The target is a glycosyltransferase from Pseudomonadota.

Target sequence: MPSLVVPSLIAPSLIVMAKQPKAGAVKRRLARGIGAVAAARFQRTTLRHTLMRLGTDPRWRTYLAVTPDSALAGSCWPSWPRISRIPQGQGDLEDRMQTLFDRMPSGPVVLVGSDIPGISRTHIADAFRLLGQADAVFGPAQDGGYWLVGFKRSPGRLAPFDDVPWSTDQALAATCANLKGRKIAFTATLSDVDTADDLESQRAFAERLIRPT

Starting minibinder sequence: MERMREIIRELREIAKQPNRDKKEIERLVMEYLDLLDARQDEDFDEVGKDPDIFDELPPPVFVQLFIVIALLVA

The predicted pose of the binder on its target:
Amino acid sequence: MPSLVVPSLIAPSLIVMAKQPKAGAVKRRLARGIGAVAAARFQRTTLRHTLMRLGTDPRWRTYLAVTPDSALAGSCWPSWPRISRIPQGQGDLEDRMQTLFDRMPSGPVVLVGSDIPGISRTHIADAFRLLGQADAVFGPAQDGGYWLVGFKRSPGRLAPFDDVPWSTDQALAATCANLKGRKIAFTATLSDVDTADDLESQRAFAERLIRPT
Amino acid sequence: MERMREIIRELREIAKQPNRDKKEIERLVMEYLDLLDARQDEDFDEVGKDPDIFDELPPPVFVQLFIVIALLVA
Repeated sequence: MPSLVVPSLIAPSLIVMAKQPKAGAVKRRLARGIGAVAAARFQRTTLRHTLMRLGTDPRWRTYLAVTPDSALAGSCWPSWPRISRIPQGQGDLEDRMQTLFDRMPSGPVVLVGSDIPGISRTHIADAFRLLGQADAVFGPAQDGGYWLVGFKRSPGRLAPFDDVPWSTDQALAATCANLKGRKIAFTATLSDVDTADDLESQRAFAERLIRPT
Repeated sequence: MERMREIIRELREIAKQPNRDKKEIERLVMEYLDLLDARQDEDFDEVGKDPDIFDELPPPVFVQLFIVIALLVA
């Protein structure tokens, strides 16, 4: 066996974006049901689950991109090997996403949020596979946004995030409109854990897993 | 593991009540999350050695928490 493989060649990069989980700064419906402190802890545990599932896959390098930057050294993040922790940087969402894409090593990049427990390695692998034939890939969310965005980044830099109405059901459509002339692919549609309905969808999935017959 | 199953059972019983004890819910959820975090730290390297097992299914203990959370926020 070769004693060392140098990973300096082009490799896929996965970015997992996460906000510091603080009481009062997390999903309000969850907080009303289980308490604000427990809701923040649940968000942290969901992040740890996502990182364990996705960040252990050697097919890509995994980066945990945290906000605010002042939380970078905080103890709320896992200190697991093979997961690089980086700041999202300053600015609004579009500034932070663009900065993250721009700073990755050469190769395709996929970016996901951190509070969708249904994200699998297969979803990520499919996104990278689609970037073999497309300039950009999106994972649509049921609310008209997206849970995943990726760029091949060859040729050229893509910057589709300006003027996107993030708080509306038009976020995906607007982002795609900024990619006029580019080949766009789509992965599976998923939703965040944000409401009782979101949790009920994950409950049905989970019940299949725990019923042995 | 036994304590984690007991917590799930207790939370399921609370979810049936019309006047849920929110302080008890938070206490039990916090205890469960502490136990789950410790298990995740122990399991991290094992998941890396066999990624196909984890790729399609979340761990059972995490699944049980999702079920109970869904009942509590409905």

All structures and binding outcomes here are predictions drawn from a modelled interface, not measurements.

## Step 1: Positions 51, 62 and 73

The binder receives Pro51Thr, Phe62Leu and Val73Ala. Its Pro51 backbone hydrogen-bonds to target Arg121, Phe62 rests on target Thr45, Thr46 and His49, and Val73 meets target Leu30 and Leu199. The predicted loss is large, and the starting design remains the baseline. No reliable pose emerges, perhaps because two hydrophobic contacts shrink together.

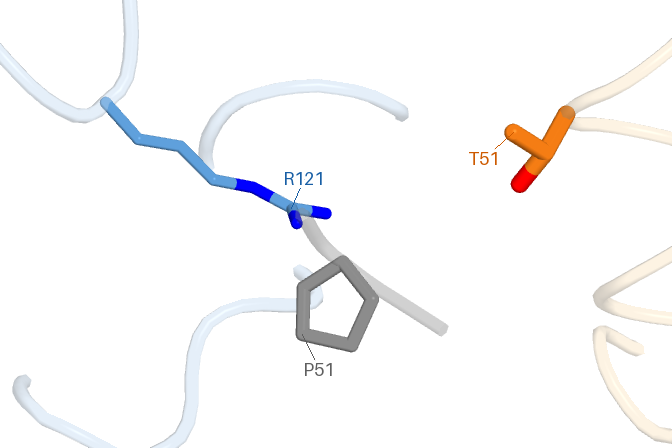
Pro51Thr is overlaid on the earlier pose near target Arg121, with the old side chain gray, the new one orange and the target blue. Dashes in these pictures mark polar contacts in a single prediction; only those that persist from model to model count as bonds in the text.

## Step 2: Position 30

Met30Val shortens a side chain in binder helix 2 that lies against target Val37, Ala38 and Arg41. The variant is expected to be a stronger binder and becomes the baseline. Valine keeps the first two contacts, while binder Asp34 gains a salt bridge to target Arg44 and binder Glu26 a hydrogen bond to the target Ala36 backbone. The compact residue may let its neighbours settle more favourably.

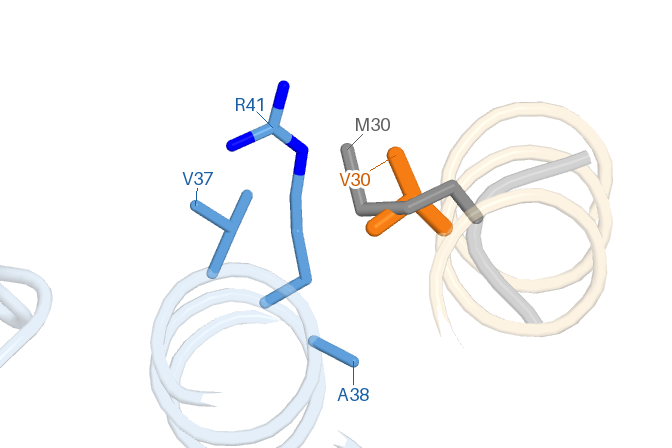
Met30Val is shown with target Val37, Ala38 and Arg41.

## Step 3: Positions 36 and 44

Further along that helix come Leu36Ala, facing target Thr45, and Phe44Tyr, among target Met52, Thr56, Trp80, Pro81 and Ile83. The modelled interface improves, and both mutations are kept. Alanine only grazes the target, whereas tyrosine retains much of the ring's packing and hydrogen-bonds to the target Arg82 backbone. That bond plausibly helps, although neither mutation is tested alone.

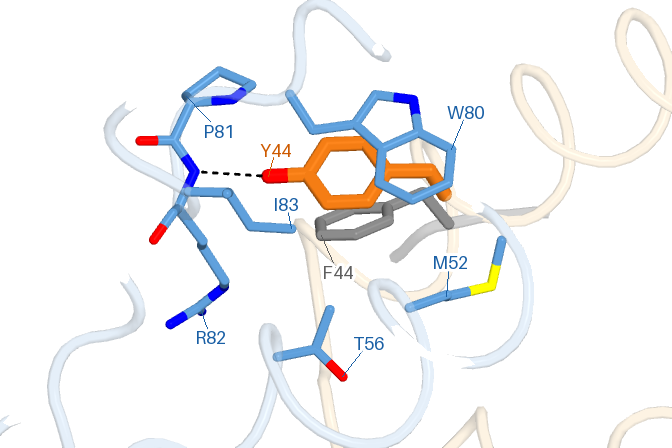
Phe44Tyr is shown among target Met52, Thr56, Trp80, Pro81 and Arg82.

## Step 4: Positions 33, 36, 41 and 70

This step combines Leu33Val, Ala36His, Asp41Leu and Ala70Glu. In the binder, Leu33 covers target Arg41, Phe42 and Thr45, Ala36 brushes that threonine, Asp41 bonds to target Arg48 and Trp80, and Ala70 touches target Arg203. The predicted effect is strongly negative, so the baseline stands. The variant cannot be placed confidently; leucine's inability to replace the aspartate's polar bonds is one possible cause.

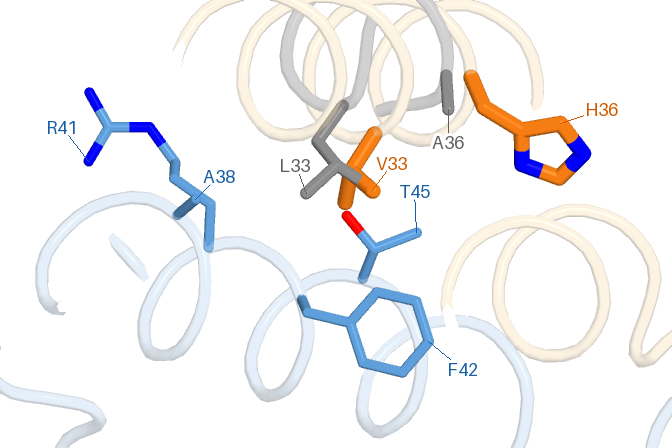
Leu33Val and Ala36His are overlaid on the earlier pose beside target Arg41, Phe42 and Thr45.

## Step 5: Positions 33, 40 and 58

Leu33Ser replaces the same leucine, alongside Gln40Leu and Pro58Phe. Binder Gln40 hydrogen-bonds to target Thr45 and Arg48, while the binder's loop residue Pro58 has no stable partner. Predicted binding is essentially unchanged, and nothing is kept. Serine still meets target Arg41 and Thr45, and the new leucine lies against target Arg48, Met52 and Trp80, so added packing may offset lost contacts.

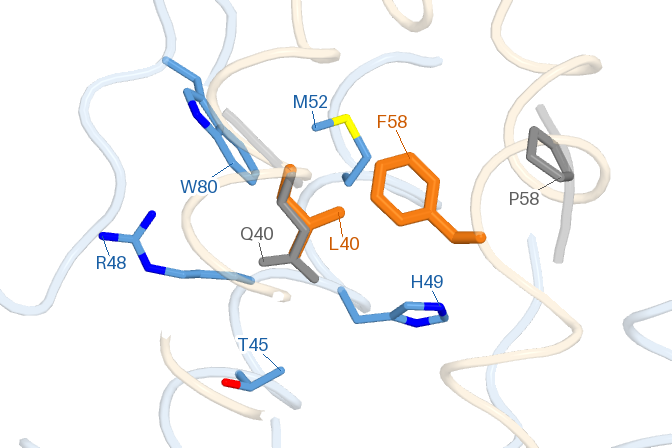
Gln40Leu and Pro58Phe appear with target Arg48, His49, Met52 and Trp80.

## Step 6: Positions 44, 54 and 65

Tyr44Glu and Phe54Gly remove binder rings that meet, respectively, the target's Trp80 loop and its His49, Met52, Arg53 and Arg121; Leu65Glu alters a residue without a persistent contact. The modelled interface deteriorates sharply, and the variant is dropped. The binder shifts, its Glu44 touching only target Met52 and its Gly54 scarcely reaching target Arg121. Lost aromatic packing is a likely cause.

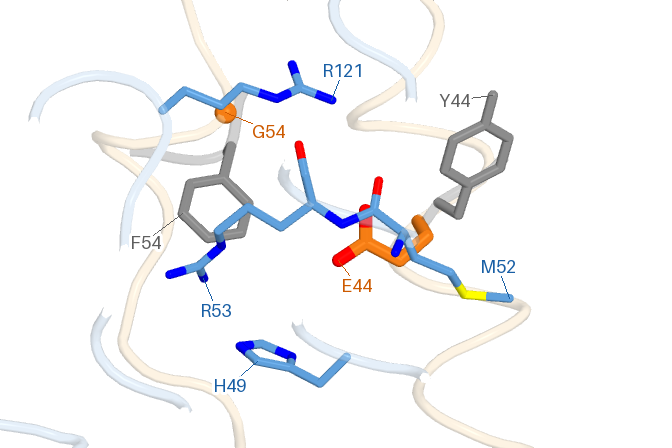
Tyr44Glu and Phe54Gly appear with target His49, Met52, Arg53 and Arg121, the old binder overlaid on the new pose.

## Step 7: Positions 26, 30, 60 and 69

The mutations are Glu26His, Val30Trp, Pro60Leu and Ile69Leu. In the binder, Glu26 bonds to the backbone of target Ala36, Val37 and Ala38, Val30 packs alongside, Pro60 touches target His49, and Ile69 meets target Ile34 and Phe42. A large predicted loss leaves the baseline in place. With no dependable pose, crowding by tryptophan and loss of the glutamate's bonds remain conjectures.

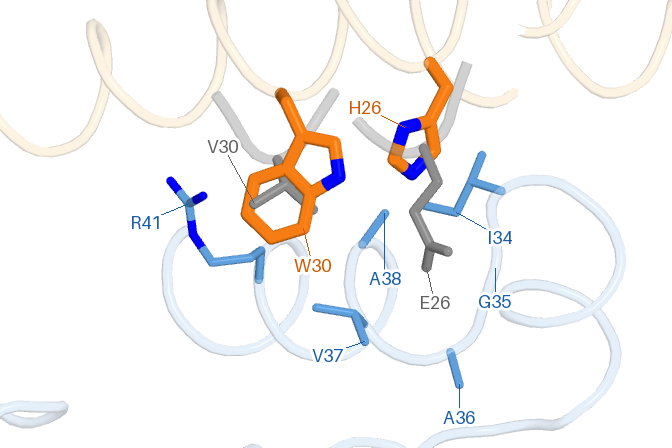
Glu26His and Val30Trp are shown with target Ala36, Val37, Ala38 and Arg41.

## Step 8: Positions 40 and 58

Gln40Leu and Pro58Phe return alone, again replacing the glutamine bonded to target Thr45 and Arg48. The predicted effect is about neutral, and the baseline is retained. Both new side chains reach target His49, and leucine also contacts target Arg48 and Met52. Comparison with step 5 suggests that Leu33Ser costs little.

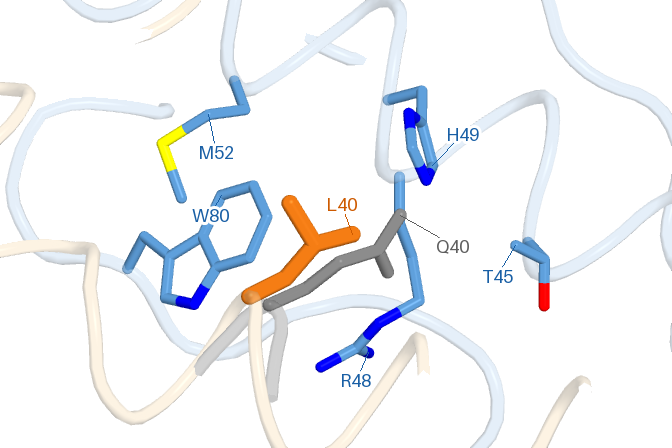
Gln40Leu is shown beside target Thr45, Arg48, His49 and Met52.

## Step 9: Positions 26, 54, 66 and 67

Glu26Leu and Phe54Leu replace the binder's backbone-binding glutamate and its ring over target Met52. They come with Phe66Leu, facing target Phe42, Gln202 and Ala206, and Ile67Leu, just within reach of target Ile210. The variant is expected to be a much weaker binder and is discarded. Its placement is uncertain, but leucine probably cannot reproduce the carboxylate's bonds or the rings' broad surfaces.

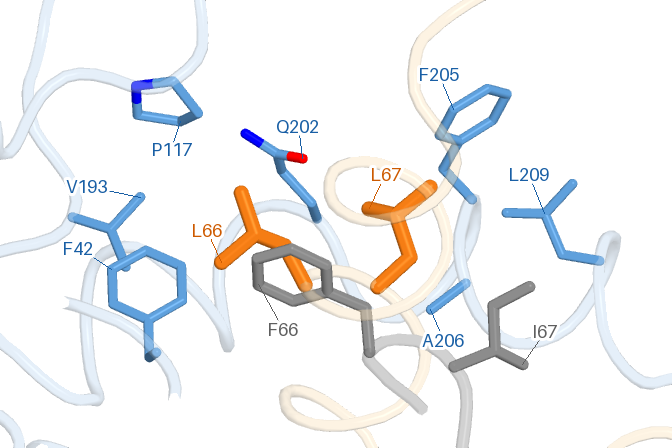
Phe66Leu and Ile67Leu appear with target Phe42, Gln202, Ala206 and Leu209.

## Step 10: Positions 48, 63 and 74

Next come Gly48Ala, Val63Pro and Ala74Ser. In the binder, Gly48 skims target Arg82, Val63 contacts target Ala206, Leu209 and Ile210, and terminal Ala74 has no lasting contact. The result is a predicted gain, and all three join the baseline. The new alanine's backbone hydrogen-bonds to target Arg82, while proline keeps target Ala206 and Ile210. Alanine may steady helix 2, and proline may suit the beginning of helix 4, but their contributions are not separated.

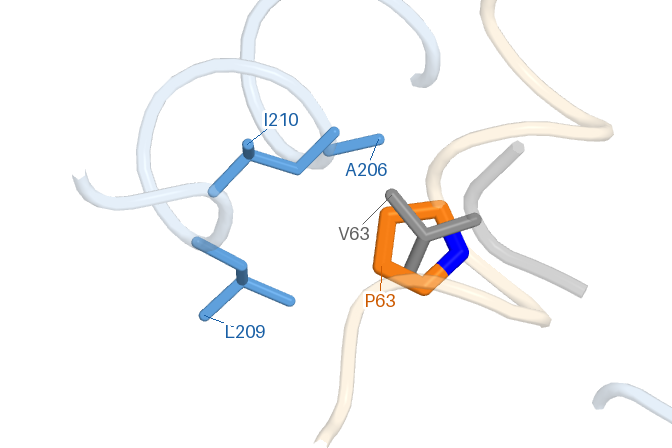
Val63Pro is shown against target Ala206, Leu209 and Ile210.

## Step 11: Positions 40, 41, 62 and 63

Gln40Asp and Asp41Glu alter two binder partners of target Arg48. Phe62Leu replaces the ring on target Thr45 and His49, and Pro63Val restores valine beside target Ala206. The predicted effect is strongly negative, and none is retained. No credible pose is available to explain it, though Phe62Leu, shared with step 1, falls under suspicion.

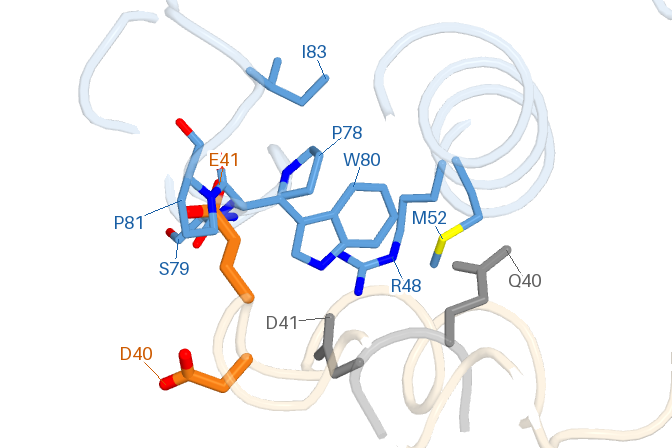
Gln40Asp and Asp41Glu are overlaid on the earlier pose near target Arg48, Met52 and Trp80.

## Step 12: Positions 44 and 69

Tyr44Thr shortens the binder residue lying along the target's Trp80 loop, and Ile69Val trims one touching target Ile34, Phe42 and Leu199. The modelled interface deteriorates greatly, so the baseline holds. Threonine keeps only target Trp80 and valine only target Ile34, suggesting that the smaller side chains underfill their sites.

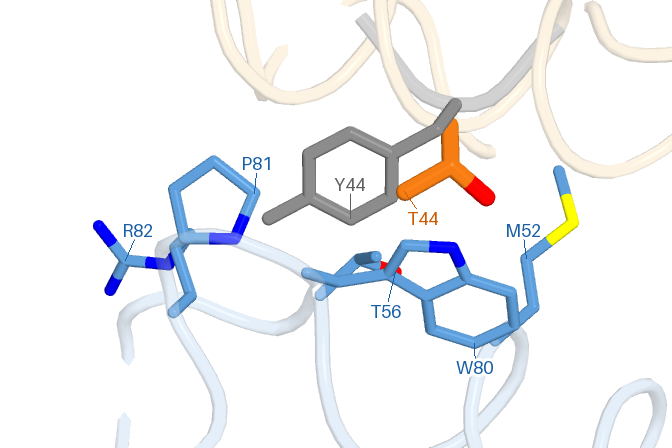
Tyr44Thr appears with target Met52, Thr56, Trp80, Pro81 and Arg82.

## Step 13: Positions 40, 50, 65 and 71

Gln40Leu now accompanies Asp50Asn, Leu65Phe and Leu71Lys. Of the old binder residues, only Gln40 has a consistent partner, target Arg48. The predicted effect is positive, and all four are carried forward. Leucine nestles among target Arg48, His49, Met52 and Trp80, phenylalanine reaches target Phe42, and binder Asp55 gains a salt bridge to target Arg121. Since earlier Gln40Leu variants are neutral, the new aromatic contact is a plausible contributor, though indirect effects of the other mutations remain possible.

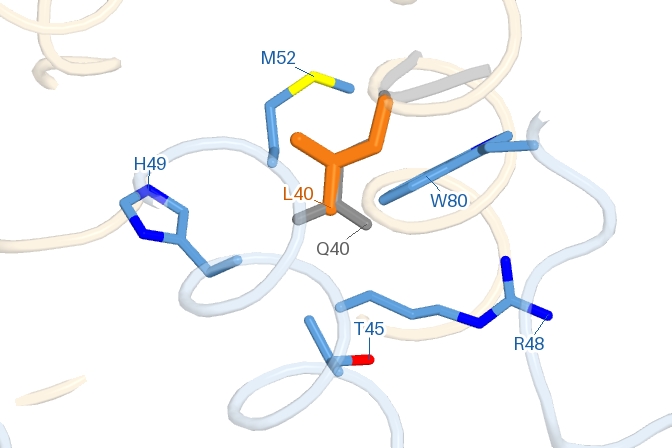
Gln40Leu is shown among target Arg48, His49, Met52 and Trp80.

## Step 14: Positions 22, 26 and 34

Binder helix 2 receives Lys22Arg, Glu26Tyr and Asp34Leu. The lysine bonds to the target backbone at Arg32, the glutamate does so from Ala36 to Ala38, and the aspartate pairs with target Arg41 and Arg44. The variant is expected to be a weaker binder and is set aside. Arginine preserves its bond, but tyrosine and leucine offer only packing, which probably fails to repay the lost polar interactions.

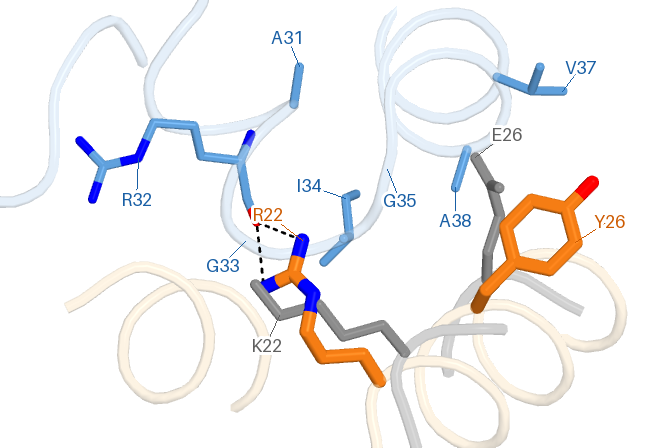
Glu26Tyr and Lys22Arg appear with target Arg32, Gly35, Val37 and Ala38.

## Step 15: Positions 41, 44, 47 and 48

Asp41Glu, Tyr44Arg, Val47Ile and Ala48Lys alter the end of binder helix 2, which faces target Arg48, Met52, Thr56 and the Trp80 loop. A large predicted loss follows, leaving the baseline intact. Glutamate preserves the salt bridge, but the hydrogen bonds to target Trp80 and Arg82 disappear. Added positive charge may also be unwelcome on this arginine-rich surface.

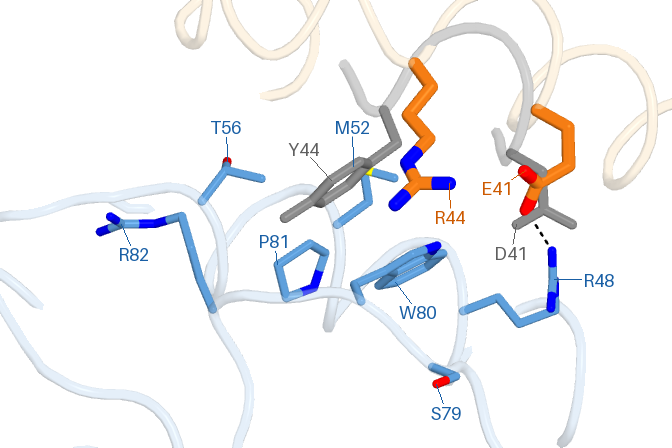
Tyr44Arg and Asp41Glu are shown with target Arg48, Met52, Trp80 and Arg82.

## Step 16: Positions 34, 37 and 55

Asp34Leu, Asp37Gln and Asp55Ser neutralise binder residues that together pair with target Arg41, Arg44, Arg48 and Arg121. The modelled interface deteriorates, and the mutations are dropped. Leucine touches target Arg41, glutamine hydrogen-bonds to it, and serine has no regular partner. The missing salt bridges probably account for the decline.

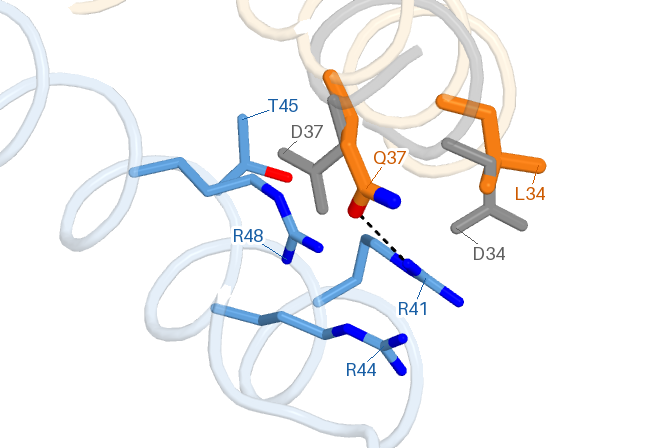
Asp37Gln and Asp34Leu appear beside target Arg41, Arg44, Thr45 and Arg48.

## The resulting design

The best design is that of step 13, which also carries the mutations of steps 2, 3 and 10. It is expected to be a much stronger binder than the starting design.

Final sequence: MERMREIIRELREIAKQPNRDKKEIERLVVEYLDLADARLDEDYDEVAKNPDIFDELPPPVFPQFFIVIAKLVS

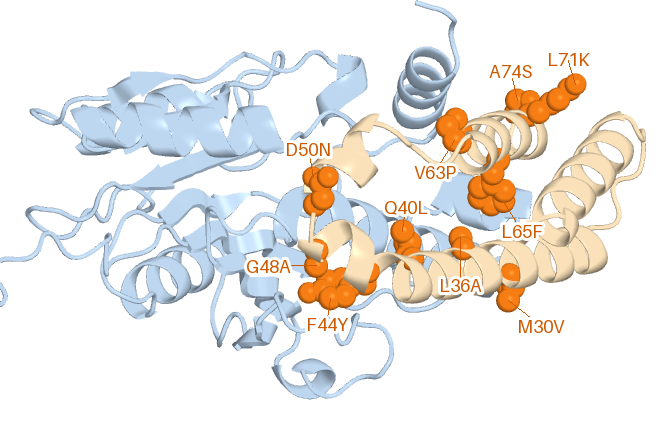
The final complex is shown with the target pale blue, the binder pale orange and side chains that differ from the start as orange spheres.

The predictions favour a binder that answers this target's arginines with acidic side chains at positions 34, 37, 41 and 55, and offers Glu26 to the target backbone at Ala36 to Ala38. They also favour aromatic packing: binder Tyr44 against the target's Trp80 loop, binder Phe54 and Phe62 around target His49, and binder Phe65 and Phe66 on target Phe42. Compact valine is preferred to methionine at binder position 30, the only mutation tested alone, while position 40 accepts glutamine or leucine.

Although the remaining evidence comes from combined mutations, the predictions argue against shrinking the binder's aromatic residues or Ile69, neutralising its interface carboxylates, or placing positive charge near the target's Trp80 loop.